The target is a DUF992 domain-containing protein from Methylobacteriaceae.

Target sequence: MALAVLASPVLADTPRPAPGLYCPVGGEAAMPISVQPGGGMGIDGLDCSTVDLAGGRARSGACYANGGSIVDLDVDLVVRPDGDLVHNGIRFRRHPGRPPCP

Starting minibinder sequence: MDPAEHALRLLLRLPAWRMPTEDEIDEKADFFVDNPGRLTIEYAEEIYREEMGVDDPHDEFYELIERVQDRVEEKRAAQ

A model of the two together, with the target as the first chain:
Amino acid sequence: MALAVLASPVLADTPRPAPGLYCPVGGEAAMPISVQPGGGMGIDGLDCSTVDLAGGRARSGACYANGGSIVDLDVDLVVRPDGDLVHNGIRFRRHPGRPPCP
Amino acid sequence: MDPAEHALRLLLRLPAWRMPTEDEIDEKADFFVDNPGRLTIEYAEEIYREEMGVDDPHDEFYELIERVQDRVEEKRAAQ
Repeated sequence: MALAVLASPVLADTPRPAPGLYCPVGGEAAMPISVQPGGGMGIDGLDCSTVDLAGGRARSGACYANGGSIVDLDVDLVVRPDGDLVHNGIRFRRHPGRPPCP
Repeated sequence: MDPAEHALRLLLRLPAWRMPTEDEIDEKADFFVDNPGRLTIEYAEEIYREEMGVDDPHDEFYELIERVQDRVEEKRAAQ
């Protein structure tokens, strides 16, 4: 009864990060990342209405910059199995309390 | 999405990592000079809770909103 298990395609899904504020963990002075419940994200000074996470990248065509311009986002963002994020070589961890980041 | 909503989300993330500089406050006030009535405490609290994932805004949030509102009024008076 060699069932069910053998024909499954490889699942390469990036884990979805929990909503919240993500703070740098290495003492680096980096802008926090905000993960919004509806799939939006605040990252790199942009406010993105929706962000697609795949292959260690964060992509969006629905981001607002300062000044009101709509811009594209295409940056590195790795979602680690422990829930931390890695962006521009900086590790971010979900902050459990009120801002500011430590 | 409404441009004023985006501007507010960008503004509210500033106190999450440090107190904004006077230049940063001035830049945000420039946007709200052209968008009067779009910067209210009640709306800012709603957006803050979504952005930060917490129920109660921290103290610097209220100070930030007030300073930006004051700067907007100064700029409008100077027009």

All structures and effects on binding described here are computed, and none has been tested by experiment.

## Step 1: H6M

Predicted binding after H6M is weaker. The substitution puts a flexible, nonpolar side chain in place of a polar ring in the binder's first helix. Neither version has a reliable placement on the target, so contacts cannot explain the drop. The starting design remains the best design so far.

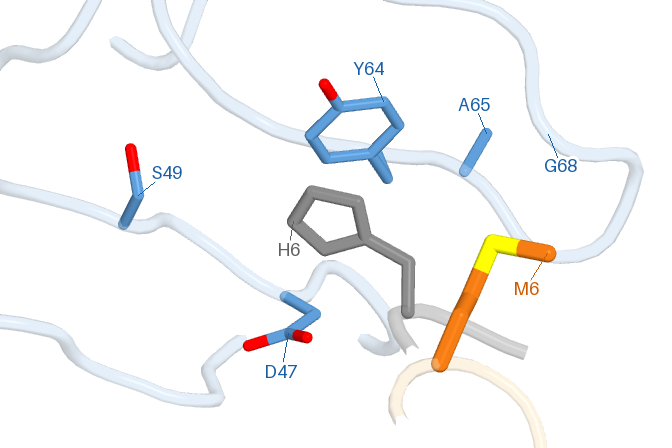
H6M, with the old side chain in gray, the new one in orange, and target residues including Asp47 and Tyr64 in blue. Each close-up shows one of several predicted models, with close polar atoms joined by dashes; only those that persist from model to model count as bonds in the text.

## Step 2: V54D

Per the model, binding after V54D moves neither up nor down relative to the best design so far. The aspartate adds a negative charge to a binder loop but finds no consistent partner on the target. Valine stays.

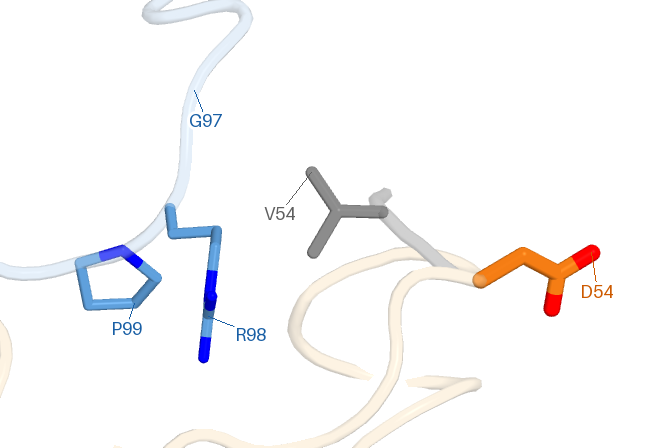
V54D with target residues Gly97, Arg98 and Pro99.

## Step 3: Y48A

With Y48A installed, the design is expected to be an inferior binder. Alanine removes a large aromatic surface from the binder's third helix. Both complexes are too uncertain to show what that surface touches, and the substitution is dropped.

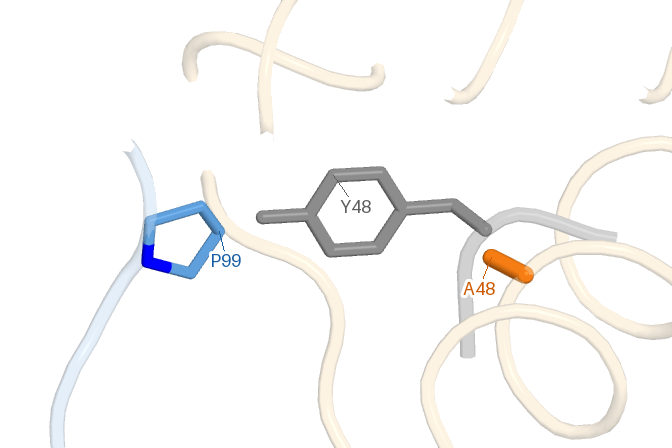
Y48A with target residue Pro99.

## Step 4: R9Y

As for R9Y, the binder ends up binding worse in the prediction. Its first helix trades a positive charge for an aromatic ring, but with no settled binding position before or after, the cause is unclear. Arginine is kept.

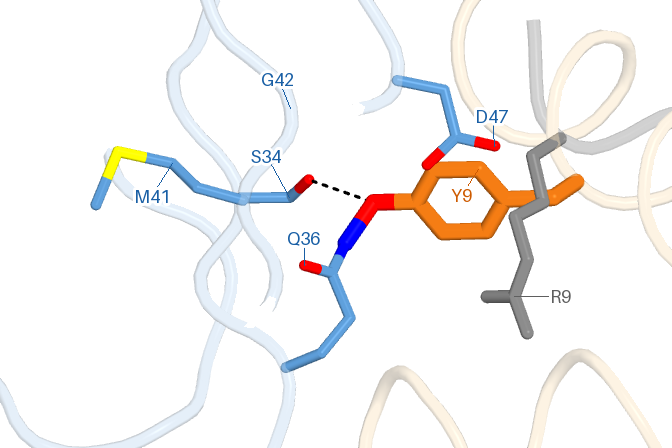
R9Y with target residues including Ser34, Gln36 and Asp47.

## Step 5: H6F

Computed binding after H6F is weaker, and the binder's placement stays unresolved. Phenylalanine, like methionine, lacks histidine's hydrogen-bonding nitrogens. The two results suggest that this first-helix position prefers a polar side chain, and histidine stays.

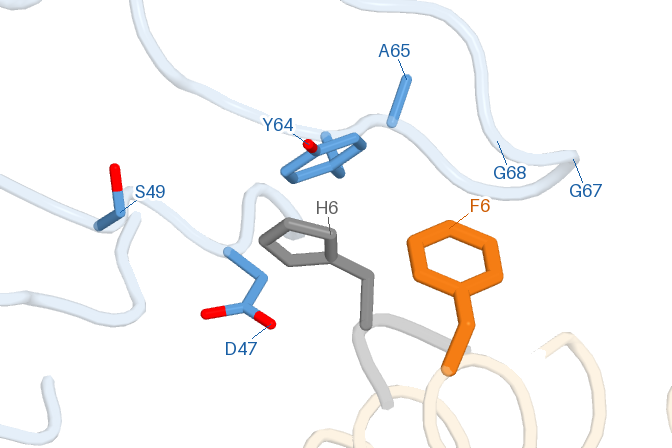
H6F with target residues including Asp47, Ser49 and Tyr64.

## Step 6: E51H

Modeled binding after E51H moves downward. The substitution removes a negative charge from the binder's third helix, and there are still no dependable contacts to interpret. The starting design goes forward unchanged.

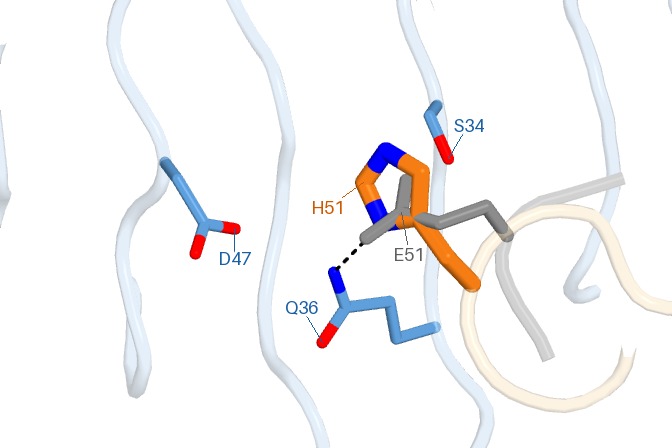
E51H with target residues Ser34, Gln36 and Asp47.

## Step 7: G53Q

With G53Q installed, the design is predicted to be a superior binder. It now takes up a defined position, with the new glutamine reaching from a binder loop to rest against target Pro19 and Gly20. Glycine has no side chain to offer and leaves a loop very flexible, so added surface and a more restrained backbone may both help. G53Q is carried forward.

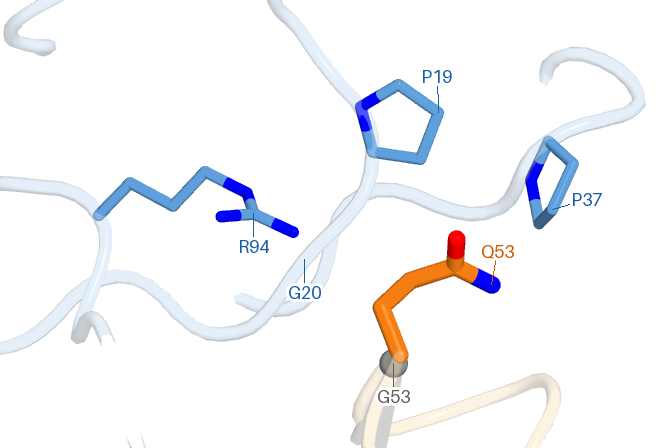
G53Q with target residues Pro19, Gly20, Pro37 and Arg94.

## Step 8: Q53Y

As for Q53Y, the modeled binder ends up binding worse. With the loop glutamine gone from target Pro19 and Gly20, the complex can no longer be placed reliably. A bulky, rigid ring probably fits this spot less easily than a slender, flexible chain. Glutamine stays.

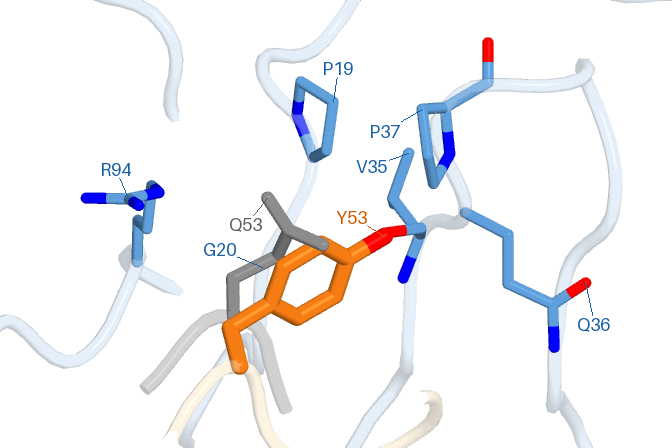
Q53Y with target residues including Pro19, Gly20 and Pro37.

## Step 9: W17Y+E51V

Predicted binding after W17Y+E51V is about the same. In the binder's first helix, tyrosine covers target Ala30, Met31 and Pro32 as tryptophan does. In the third helix, Glu51 hydrogen-bonds to target Ser34 and Gln36 but sits near the like-charged target Asp47, whereas valine makes only a backbone hydrogen bond to Ser34.

Among other shifts, binder Arg9 gains a salt bridge with target Asp47, and binder Leu10 leaves target Tyr64. Gains and losses may cancel, and neither substitution is kept.

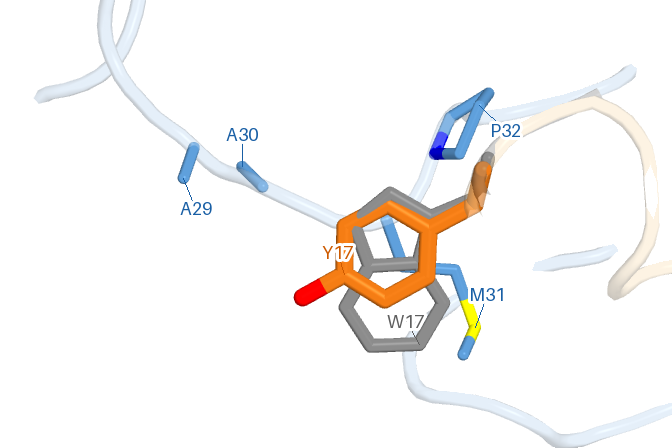
W17Y with target residues Ala29, Ala30, Met31 and Pro32.

## Step 10: Y43R+M52F

Per the model, binding after Y43R+M52F moves upward relative to the best design so far. Both positions lie in the binder's third helix. Position 43 makes no lasting target contact with either side chain, while Phe52 takes over methionine's place against target Leu21 and Pro99. Binder Arg13 also gains packing against target Ser34 and Asp47.

An aromatic ring plausibly suits the nonpolar leucine and proline, but neither substitution is tried alone, so the credit cannot be assigned. Both are carried forward.

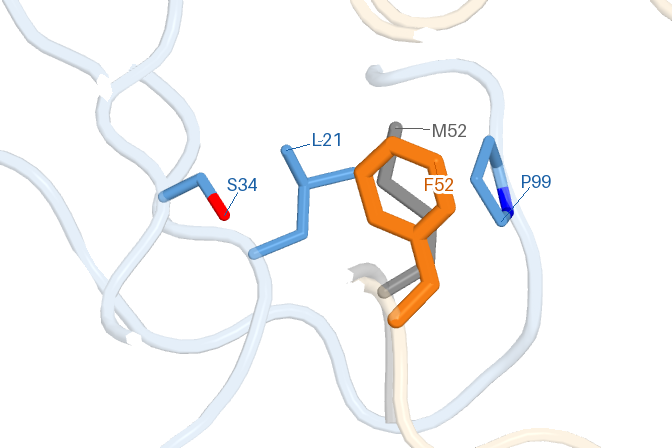
M52F with target residues Leu21, Ser34 and Pro99.

## Step 11: P15Y

With P15Y installed, the design is expected to be a superior binder. Proline in the binder's first helix only grazes target Pro100, whereas tyrosine lies against target Pro99. Aromatic faces pair well with proline rings, which may account for the gain. Binder Asp56 also gains a backbone hydrogen bond to target Arg98, while binder Ala16 gives up its contact with Pro99. P15Y is kept.

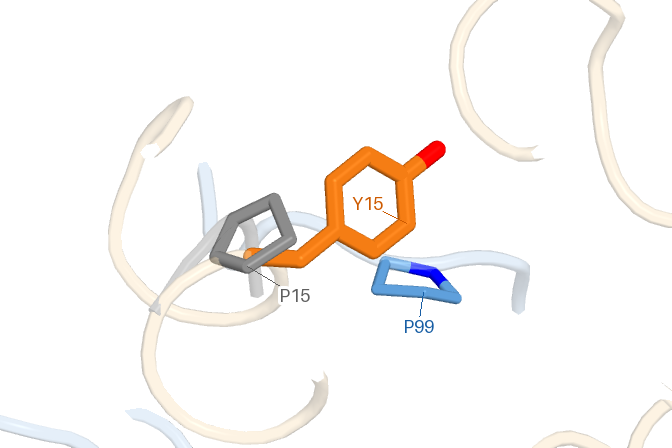
P15Y with target residue Pro99.

## Step 12: Y15E

As for Y15E, the binder ends up binding far worse in the prediction. Glutamate loses the tyrosine's packing against target Pro99 and merely brushes Pro100. A charged carboxylate is probably a poor partner for this nonpolar pair of prolines. A new backbone hydrogen bond from binder Pro57 to target Arg98 does not make up the difference, and tyrosine stays.

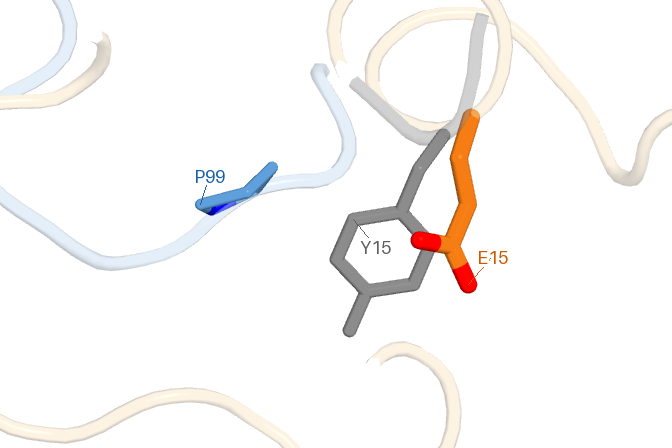
Y15E with target residue Pro99.

## Step 13: W17Y+H58A

Computed binding after W17Y+H58A is about the same. Binder Tyr17 preserves the packing along target Ala30 to Pro32 but lacks the hydrogen bond that tryptophan now makes to the backbone of target Ala29. In a binder loop, Ala58 settles against target Arg98, which histidine only skims here, and elsewhere binder Phe31 loses touch with target Gly67. These changes may offset one another. Neither substitution is adopted.

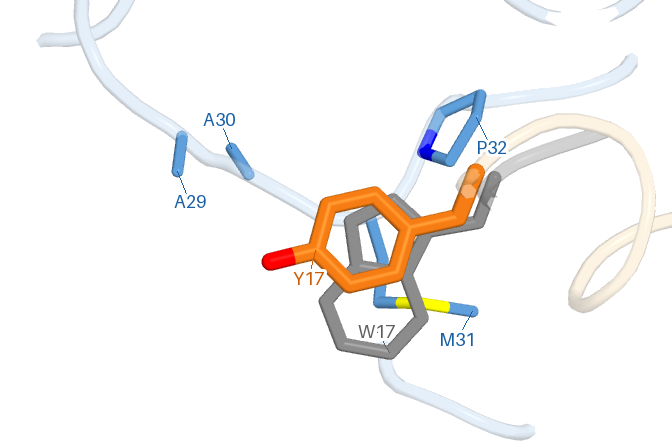
W17Y with the target segment from Ala29 to Pro32.

## Step 14: Q53A

Modeled binding after Q53A moves downward. Where the loop glutamine rests against target Pro19 and Gly20, alanine makes only glancing contact with them and with target Arg94. Taken with glycine and tyrosine, this suggests that the position needs reach without too much bulk. Glutamine is retained.

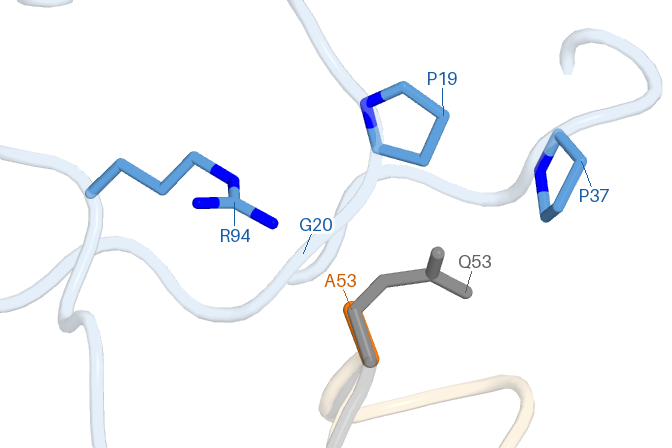
Q53A with target residues Pro19, Gly20, Pro37 and Arg94.

## Step 15: R13K

With R13K installed, the design is predicted to be a far superior binder. Both side chains extend from the binder's first helix to pack against target Gly42 and Asp47 and form a salt bridge with the aspartate. Arginine hydrogen-bonds to the backbone of target Leu46, whereas lysine packs against that residue. Elsewhere, binder Glu51 gains packing with target Gln36, and binder Glu27 loses a hydrogen bond to target Asn66.

Lysine's compact tip may fit better than arginine's broad guanidinium group while supplying the same charge, though these modest contact changes do not fully explain so large a gain. R13K is carried forward.

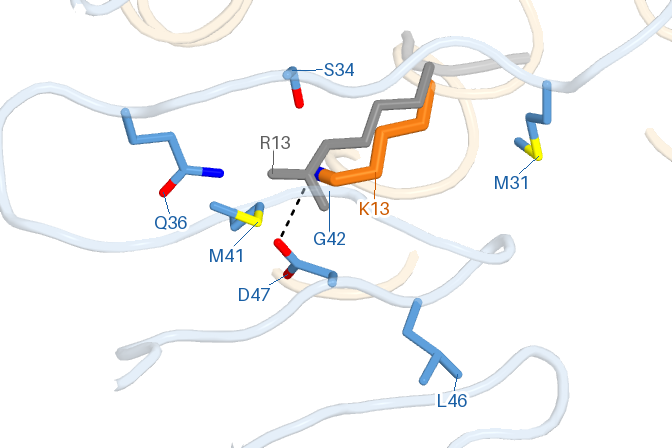
R13K with target residues including Gly42, Leu46 and Asp47.

## Step 16: H6R+F32L

As for H6R+F32L, the modeled binder ends up binding about as well as before. Arginine at binder position 6 turns histidine's hydrogen bond with target Asp47 into a salt bridge and still leans on target Tyr64. Position 32, in the second helix, has no regular target partner in either form.

Binder Leu10 shifts from target Leu46 and Asp47 to Ala65. That shift may offset the new salt bridge, or another charge may add little when binder Lys13 already pairs with Asp47. Neither substitution is kept.

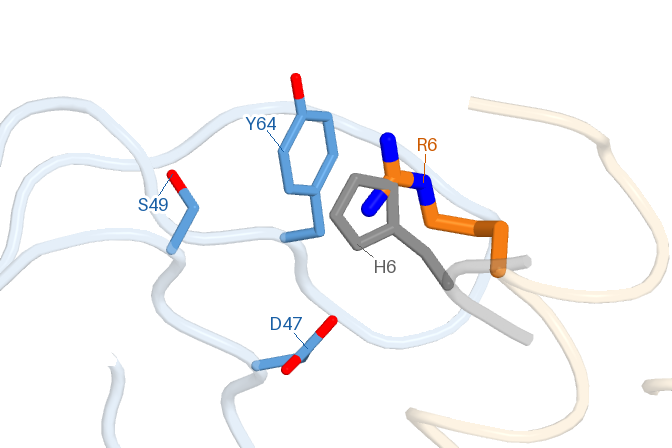
H6R with target residues Asp47, Ser49 and Tyr64.

## Step 17: E27I

Predicted binding after E27I is essentially the same. Glutamate in the binder's second helix only skirts target Asn66 and Gly67, and isoleucine hardly reaches Asn66. The position seems too peripheral for the change from charged to nonpolar to matter, and glutamate stays.

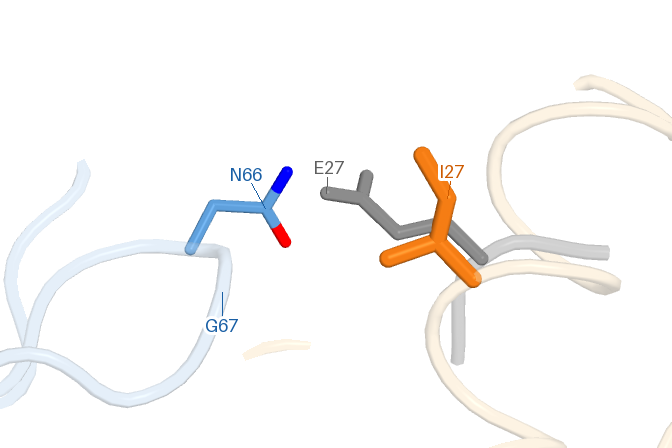
E27I with target residues Asn66 and Gly67.

## Step 18: W17Y

Per the model, binding after W17Y alone moves downward relative to the best design so far. Tyrosine again covers target Ala30, Met31 and Pro32 but misses tryptophan's hydrogen bond to the Ala29 backbone. That bond is a plausible source of the difference. The earlier ties involve partner substitutions and different backgrounds, either of which could mask a cost. Tryptophan is retained.

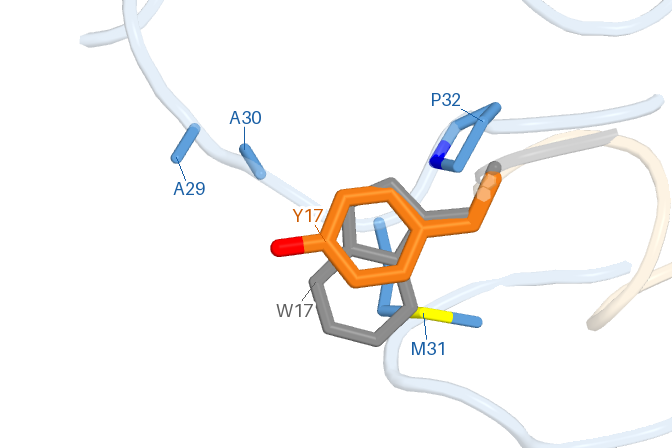
W17Y with Ala29, Ala30, Met31 and Pro32 of the target.

## Step 19: H58E

With H58E installed, the design is expected to be an inferior binder. In the best design so far, this loop histidine both packs against target Arg98 and hydrogen-bonds to it. Glutamate keeps only the packing and forms no salt bridge, despite its complementary charge. The missing hydrogen bond may contribute, as may the loss of packing between binder Glu51 and target Gln36. Histidine stays.

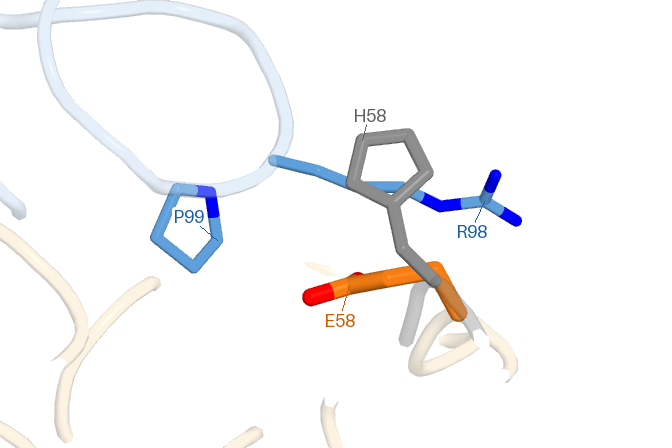
H58E with target residues Arg98 and Pro99.

## The final design

The best design overall comes from step 15 and carries R13K+P15Y+Y43R+M52F+G53Q. Its predicted binding is far stronger than that of the starting design, and its interface is modeled with confidence.

Final sequence: MDPAEHALRLLLKLYAWRMPTEDEIDEKADFFVDNPGRLTIERAEEIYREEFQVDDPHDEFYELIERVQDRVEEKRAAQ

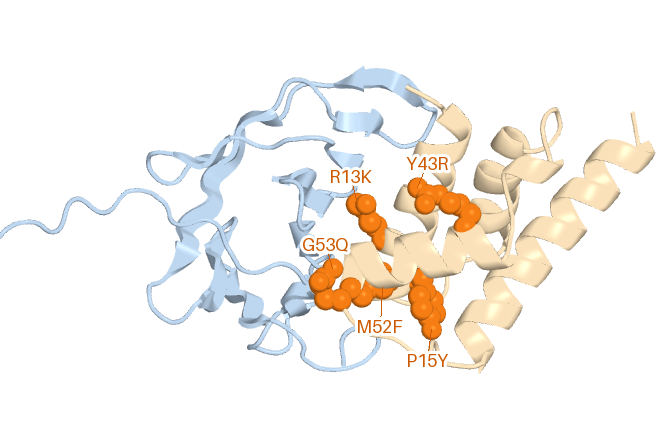
The whole final complex, with the target in pale blue, the binder in pale orange, and side chains that differ from the start as orange spheres.

## What this target wants from a binder

Around target Asp47, the predictions favor a slim positive side chain with polar support. Binder Lys13 supplies the salt bridge and is strongly preferred to arginine. Binder His6 adds a hydrogen bond, while Arg9 and Leu10 pack alongside. Extra positive charge at position 6, tried only with F32L, brings no evident benefit.

At the target's prolines, the predictions largely favor aromatic rings. Binder Tyr15, Tyr48 and Phe52 gather on target Pro99, with Phe52 also covering Leu21, although its benefit is seen only together with Y43R. Binder Trp17 lies along target Ala30 to Pro32 and hydrogen-bonds to the Ala29 backbone. Target Pro19 is the exception: there, glutamine at binder position 53 does better than glycine, alanine or tyrosine. Further hydrogen bonds link binder Glu51 to target Ser34 and Gln36, and binder His58 to target Arg98.

The predictions argue most strongly against glutamate at binder position 15. They also disfavor glutamate at 58 and tyrosine as a lone substitution at 17. Methionine or phenylalanine at 6, tyrosine at 9, alanine at 48 and histidine at 51 lower predicted binding too, though those results come from designs whose placement on the target is uncertain.